# Editing a nanobody against an IS200-like transposase domain protein

The target is a transposase IS200-like domain-containing protein from Ignavibacteria: MEQIHKCKSIRLKEYDYSQAGWYYITICTKDKMCLFGRVVNGKTILNKIGTIVKKHWEEIPKHFCHVELDEYVVMPNHLHGIIIINNVGVQNFEPQQNKFQHIIPKSLGSIIRAFKSSVTQWCNKNELKYFRWQRNYYEHIIRSKKSLYNIRQYIINNPLKWELDDEYSES

The starting binder is a nanobody (VHH) of 116 residues: QVQLVESGGGLVQPRGSLRLSCAASGFTSSIEWMSWYRQAPGKEREMVSTIFIELDIINYSDSVKGRFTISRDNAKNTVYLHMNSLKPEDTAVYYCNANARGRSPWGQGTQVTVSS

Backbone model:
């Protein structure tokens, strides 16, 4: 008996596969306040909040098994990242109980809200209650390899191209 | 020296149209993205539309999607907000914001009033 080689051929009829894809995301602090750190000589130096943002971003796939991450960067007042939403396979499938009820995958919006909320909750618990996100976020679906390459390079080069504020002094 | 100057606001009838302009000058580095925001009385400032310059990526808030269009001049550093099918709830001060790799200045705003 040959083992099933291509499990990707199973498609859940109730799942909205139009949500699958690669998404470019930008999330900003409220009023573009530089709450995550600074850039020194083209390199990002994250403070405590910025380090938590990085950690919670990297942990998104641990909370959403249909989600993977590509390039990302945490800048002093915003984050750019690529989120990959995969087709839902047989994860969380239970053939015996209520098997005709299906697990509804979290939407991109719900994933981003959960991430933003987790950072805010951490800040509240750690006496950093002044932290606020800008409402909503920017999203763009990536539809070509050329666009993906350009977006990856933009993200990678973000710290190198960051210009210091007139008020910033490293001396 | 760094300036954002909005223009094109005014009083307009419902279902009317306006075009706002935002001219950027004095920037020493390239602008990463430019945004239109608006603030109605008693409300927080909210994003309306954003254009990521290098990537040519455009975003709209749900409340204006399909009615507003952001565009830019080929000469760069000037963006427009074409507002169509205007509603009384679009009444606000409209602000331009530029994100220029470490600087995020605001313009002084232009009033848009849609009569009810």
């Amino acid at each position: 008996m040959e083992q099933i080689h291509k499990c990707k051929s199973i498609r859940l009829k109730e799942y909205d596969y139009s949500q699958a894809g690669w998404y470019y995301i930008t999330i900003c602090t409220k009023d573009k306040m530089c709450l995550f750190g600074r850039v020194v000589n083209g390199k990002t130096i994250l403070n405590k909040i910025g380090t938590i943002v990085k950690k919670h971003w990297e942990e998104i796939p641990k909370h959403f098994c249909h989600v993977e991450l590509d390039e990302y960067v945490v800048m002093p007042n915003h984050l750019h990242g690529i989120i990959i939403i995969n087709n839902v396979g047989v994860q969380n499938f239970e053939p015996q109980q209520n098997k005709f009820q299906h697990i509804i995958p979290k939407s991109l919006g719900s994933i981003i809200r959960a991430f933003k909320s987790s950072v805010t909750q951490w800040c509240n618990k750690n006496e950093l209650k002044y932290f606020r996100w800008q409402r909503n976020y920017y999203e763009h679906i990536i539809r070509s390899k050329k666009s993906l390459y350009n977006i990856r390079q933009y993200i990678i080069n973000n710290p190198l191209k960051w210009e210091l504020d007139d008020e910033y002094s490293e001396s | 020296q760094v300036q954002l100057v909005e223009s094109g606001g005014g009083l307009v009838q419902p279902r009317g149209s306006l075009r706002l302009s935002c001219a950027a000058s004095g920037f020493t580095s390239s602008i990463e993205w430019m945004s239109w925001y608006r603030q109605a009385p008693g409300k927080e400032r909210e994003m309306v539309s954003t254009i990521f310059i290098e990537l040519d990526i455009i975003n709209y808030s749900d409340s204006v999607k399909g009615r507003f269009t952001i565009s830019r001049d080929n000469a760069k550093n000037t963006v427009y907000l074409h507002m169509n099918s205007l509603k009384p709830e679009d009444t606000a001060v409209y602000y331009c914001n530029a994100n220029a790799r470490g600087r995020s200045p605001w313009g002084q705003g232009t009033q848009v009033t849609v009569s009810s």

The site spans target strands bearing Y24, T26, C28, H78, H80, Y138 and H140, a helical stretch including I151, Y154 and N158, and loops that include the charged K30, D31 and K32. The nanobody meets this surface with its CDR loops and part of its framework. Numbering is sequential along each chain and follows no antibody convention.

All structures, and all gains, losses and neutral effects on binding, are computed rather than measured. Each design is made from the best one so far, called the template, and compared with it.

## N99W

Mutant N99W has greatly diminished predicted binding. In CDR3, N99 only grazes target K32, whereas tryptophan lies against target C28, K32, N77 and H78. Elsewhere, binder E32 loses its hydrogen bond to target N158, so the large ring may gain its contacts at the expense of neighbouring polar geometry.

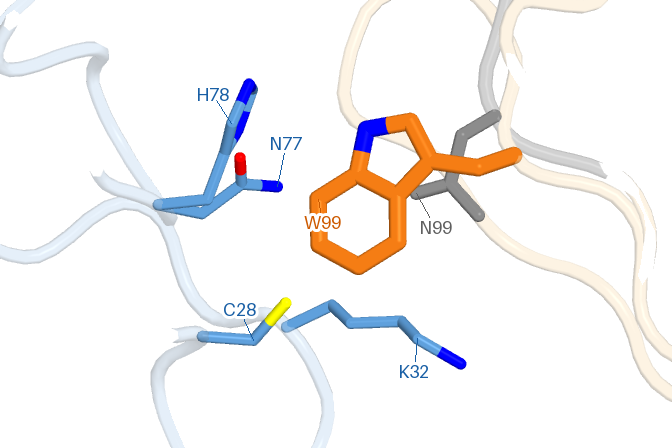
N99W, with the old side chain in gray, the new one in orange, and target C28, K32, N77 and H78 in blue. These views use one predicted model apiece and draw its polar contacts as dashes; the text follows the consensus of the predictions, so the two can differ.

## I57V

According to the structural model, I57V decreases binding to the target. Shorter by one carbon, this CDR2 side chain still reaches target H140 but no longer Y24. Binder F52 picks up contact with Y24, apparently without making up for the lost hydrophobic packing.

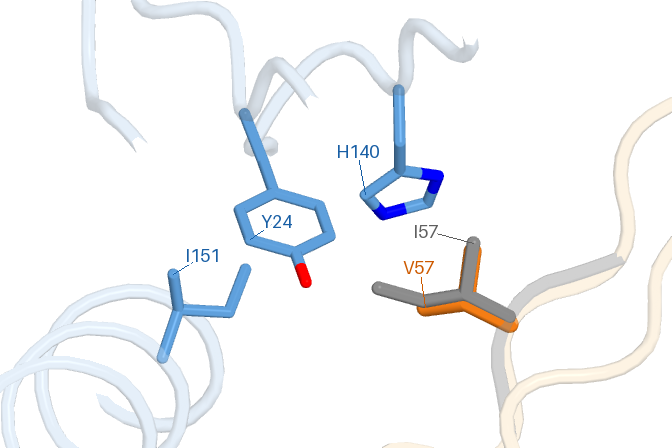
I57V beside target Y24, H140 and I151.

## W33F/N59D

Relative to the template, W33F/N59D is predicted to make a much poorer binder. The smaller CDR1 ring keeps target C28 but trades H78 and H80 for T26 and Y138. In CDR2, aspartate retains the hydrogen bond to the target E139 backbone but loses packing against Y138. The nanobody shifts, and either edit could be responsible.

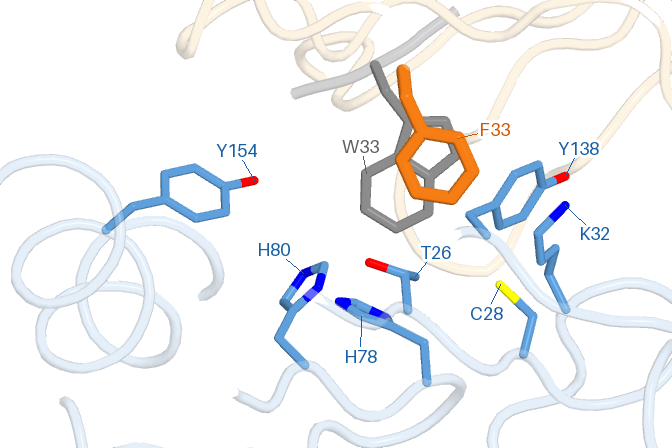
W33F among target T26, C28, H78, H80 and Y138.

## W33E/S104V

For W33E/S104V, computed binding is far lower. Glutamate at binder position 33 only brushes target H80 and Y154, and valine in CDR3 loses the serine's contact with target K32. The binder moves, and its E32 no longer bonds to target Y154 or N158. Adjacent carboxylates may be unfavorable here, although the edits are not separated.

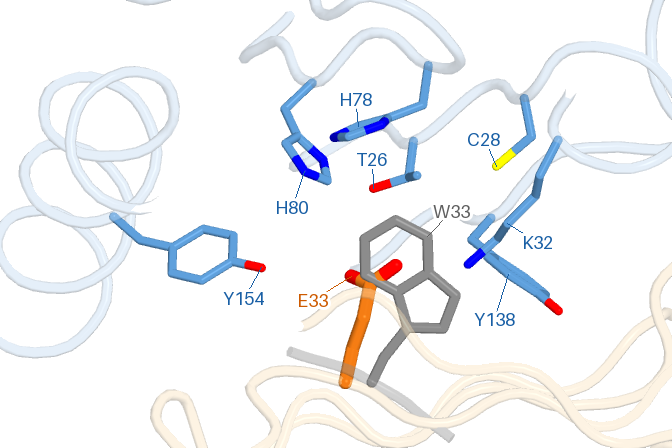
W33E near target C28, H78, H80 and Y154.

## L55G/I57L

Mutant L55G/I57L shows sharply diminished binding in the model. In the template, these CDR2 residues together cover target Y24, H140, N150, I151 and Y154. Glycine removes a hydrophobic side chain and loosens the backbone, while leucine moves a branch point. The variant cannot be placed reliably, so lost packing is only a plausible explanation.

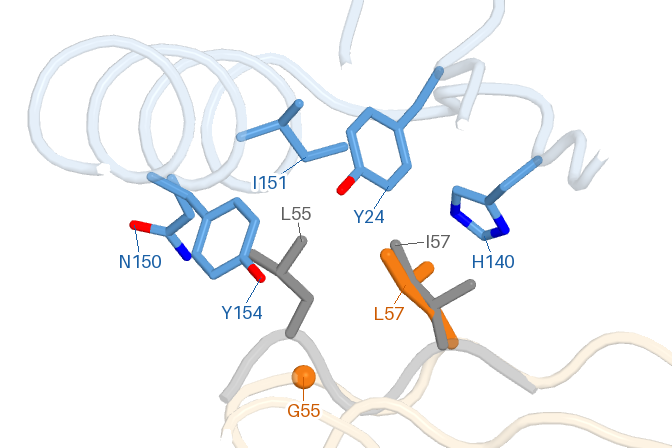
L55G/I57L laid onto the template's pose, with target Y24, H140, N150, I151 and Y154.

## F52K/N97W

According to the model, F52K/N97W greatly decreases binding. Before the edits, F52 in CDR2 rests on target T26 and Y138, and N97 in CDR3 hydrogen bonds to target K32. No dependable arrangement emerges afterwards. A charge replacing aromatic packing, or a bulky ring replacing a hydrogen bond acceptor, could each be costly.

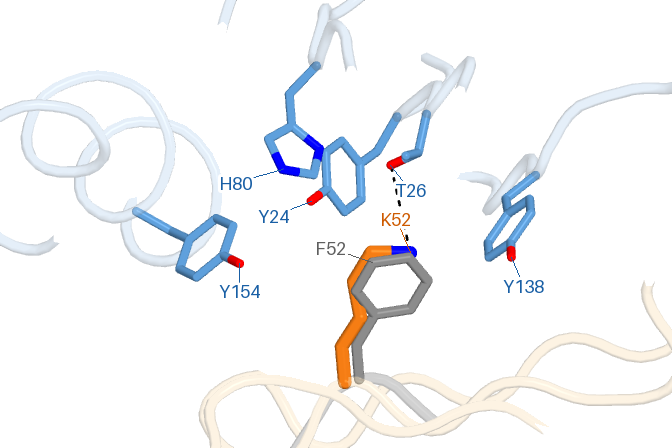
F52K with target Y24, T26 and Y138.

## W33L/N99Y

Compared with the template, W33L/N99Y is expected to be a far poorer binder. It removes the ring that meets target C28, H78 and H80 and enlarges a residue that scarcely reaches target K32. Its new contacts are uncertain. The result echoes N99W, suggesting that binder position 99 suits aromatic bulk poorly, though W33L may contribute.

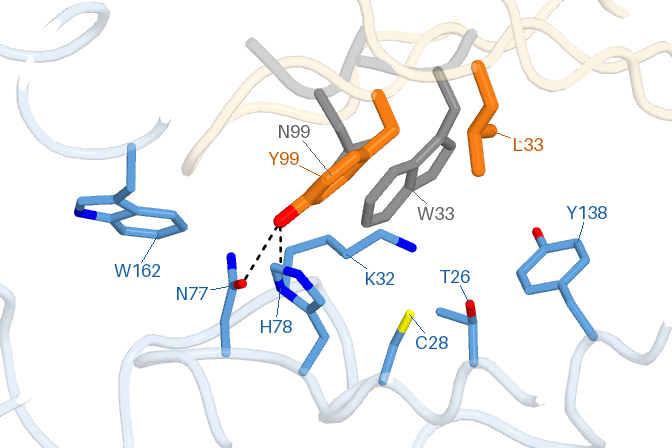
W33L/N99Y with target C28, K32, N77 and H78.

## I58T

For I58T, predicted binding is higher, and this design becomes the template. The CDR2 isoleucine has no lasting target contact, and threonine only skims target H140. The benefit may be indirect, since neighbouring binder residues gain hydrophobic packing: F52 against target Y24, and I57 against target I151.

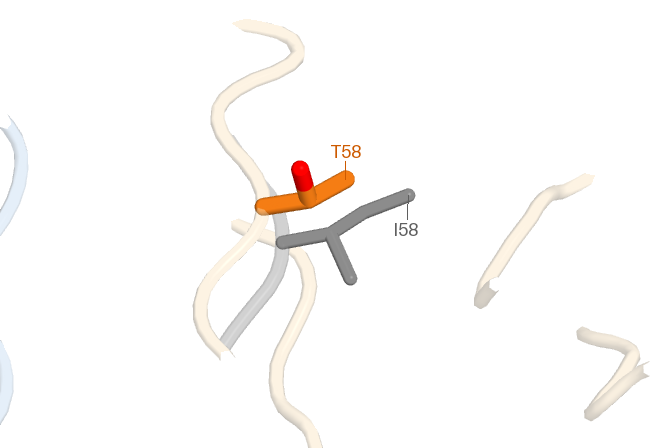
I58T, with no target residue close enough to be drawn.

## A100G

In mutant A100G, modelled binding is roughly preserved. The CDR3 alanine makes no stable contact, while the glycine backbone hydrogen bonds to target N77. Binder E32 and W33 also gain bonds, but M47 leaves target Y138 and S104 leaves target K32. These changes may cancel, and the edit is not adopted here.

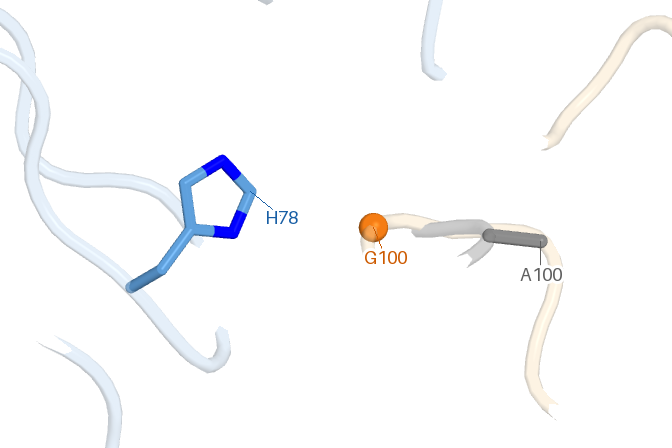
A100G near target H78, with the old binder laid onto the new pose.

## E32D/S35V

The structural model indicates that E32D/S35V, both in CDR1, strongly decreases binding. Binder E32 hydrogen bonds to target H80, Y154 and N158, whereas aspartate, in a shifted pose, hardly reaches Y154. Binder position 35 stays at the margin of target Y138. The shortened acid is the likelier cause, but an effect of valine cannot be excluded.

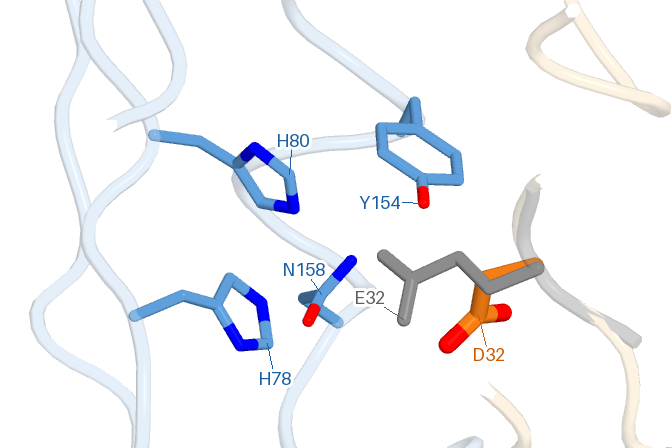
E32D with target H78, H80, Y154 and N158.

## E32T/F52T

Relative to the template, E32T/F52T gives a much poorer predicted binder. Threonine offers neither the charge and reach that E32 brings to target H80, Y154 and N158, nor the broad face that F52 presents to target Y24, T26 and Y138. Either loss may matter, and the model finds no convincing placement.

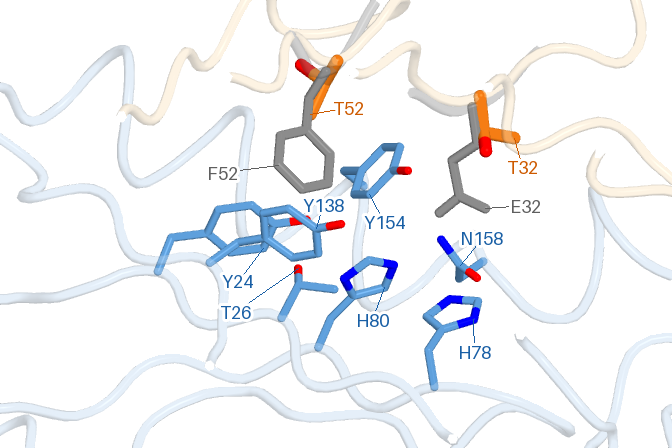
E32T/F52T laid onto the template's pose, with target Y24, T26, H80, Y138, Y154 and N158.

## S29T/L55Y

For S29T/L55Y, expected binding is much lower. In the template, S29 in CDR1 touches target D165, and L55 nestles among target Y24, N150, I151 and Y154. Tyrosine may be too large for that space, but the variant's pose is unreliable and S29T is not tested alone.

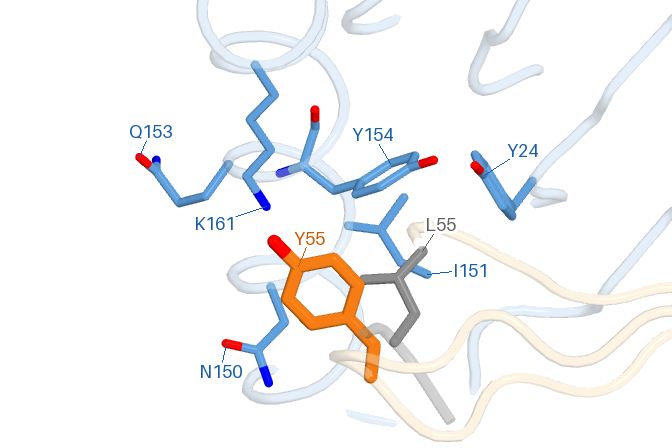
L55Y among target Y24, N150, I151 and Y154.

## T28I/I31F

Mutant T28I/I31F has enhanced predicted binding, and both edits join I58T in the template. Neither CDR1 position holds a target contact before or after. Elsewhere, binder E32 gains a hydrogen bond to target H78, and W33 and N99 meet target K32, while binder Y37 loses its bonds to target Q134 and Y138. Altered loop shape is conceivable, but the contacts do not clearly explain the gain.

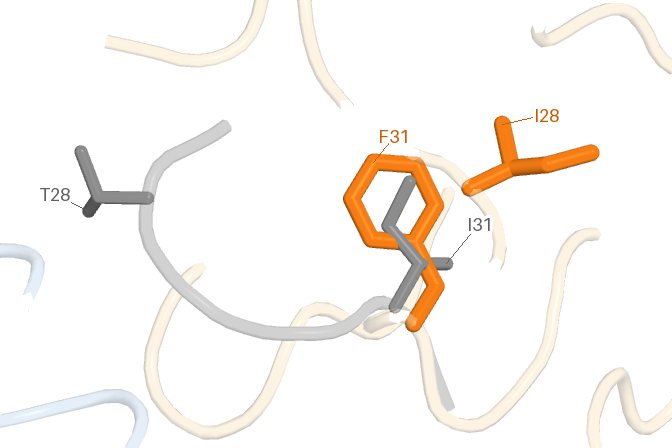
T28I/I31F, with the old binder laid onto the new pose and no target residue near enough to draw.

## W33N/F52L

According to the model, W33N/F52L decreases binding severely. Binder W33 spans target T26, C28, K32, H78 and H80, whereas asparagine merely grazes K32. Leucine at binder position 52 keeps target Y24 but loses T26 and Y138. The pose changes and binder R101 leaves target K161 and W162, perhaps because shrinking both aromatic residues leaves too little support.

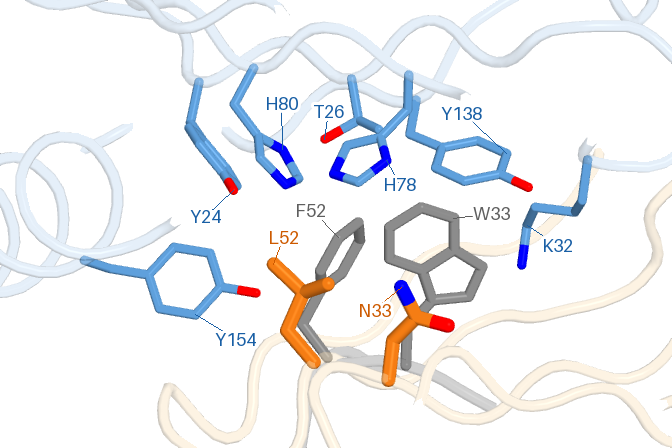
W33N/F52L with target Y24, T26, K32, H78, H80 and Y138.

## W33M/A100G

Against the template, W33M/A100G makes a better binder by prediction, and both edits are carried forward. Of the tryptophan's partners, methionine keeps only target H78, while binder position 100 swaps a glancing contact with target D165 for one with W162. Binder Y37 gains hydrogen bonds to target K32 and Q134, although some packing is lost elsewhere.

A flexible hydrophobic side chain may let the framework settle more favorably. The neutral result for A100G alone points toward methionine, but it comes from an earlier template, so a joint effect remains possible.

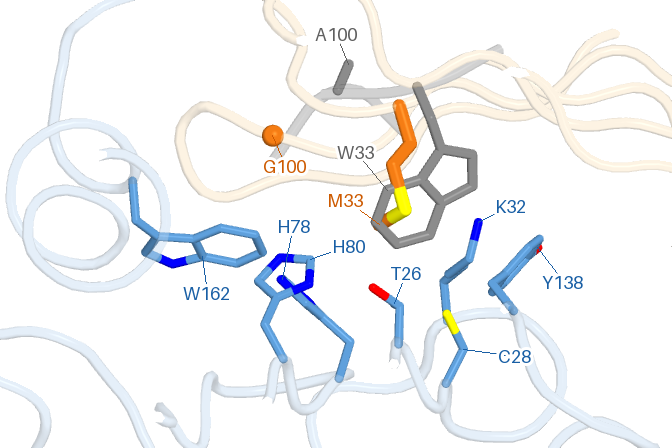
W33M/A100G with target C28, K32, H78, H80 and W162.

## E32D/N59L

For E32D/N59L, modelled binding is far lower, and the template stands. Aspartate keeps hydrogen bonds to target H78, H80 and Y154 but not N158. Leucine preserves the packing of binder N59 against target Y138, yet its side chain cannot bond to the E139 backbone. Either polar loss could account for the decline.

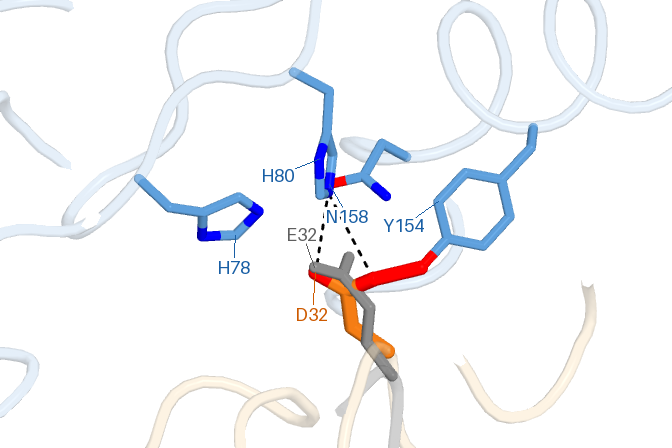
E32D beside target H78, H80, Y154 and N158.

## T28I/I31F/W33M/I58T/A100G

The best design overall arises from the W33M/A100G step and also carries T28I, I31F and I58T. Its interface is modelled with confidence, and its predicted binding is far better than that of the starting nanobody.

Its sequence is: QVQLVESGGGLVQPRGSLRLSCAASGFISSFEMMSWYRQAPGKEREMVSTIFIELDITNYSDSVKGRFTISRDNAKNTVYLHMNSLKPEDTAVYYCNANGRGRSPWGQGTQVTVSS

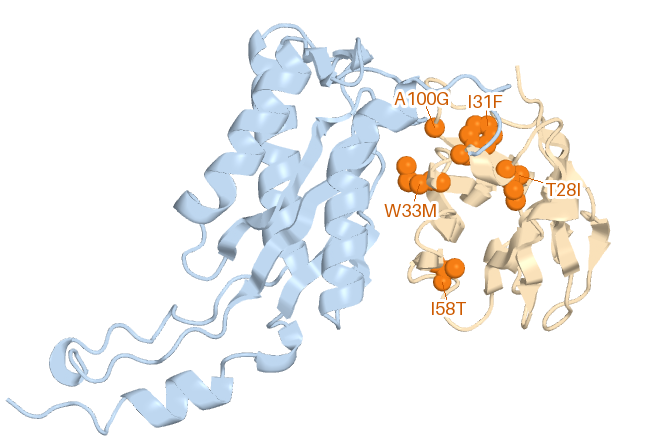
The final complex, with the target in pale blue, the binder in pale orange and side chains that differ from the start as orange spheres.

## What the target asks of a binder

The predictions favor glutamate at binder position 32, long enough to bond with target H78, H80, Y154 and N158 together. In CDR2 they favor aromatic F52 and aliphatic L55 and I57 around target Y24, with polar T50 and N59 bonding to target Y138 and the E139 backbone, respectively. Much of this evidence comes from paired edits, but the preference for isoleucine over valine at 57 is isolated.

The charged target loop is met by binder Y37 and N97 at K32, and by salt bridges from binder E44 to K30 and R45 to D31, though these framework residues are never varied. Binder position 33 accommodates methionine alongside G100, and position 99 fares best with the small, polar asparagine.

The predictions disfavor aromatic bulk at 99 and designs that shorten E32 or replace F52 or L55. Added contacts alone do not ensure better predicted binding, whereas edits with little or no target contact, such as I58T and T28I/I31F, can improve it.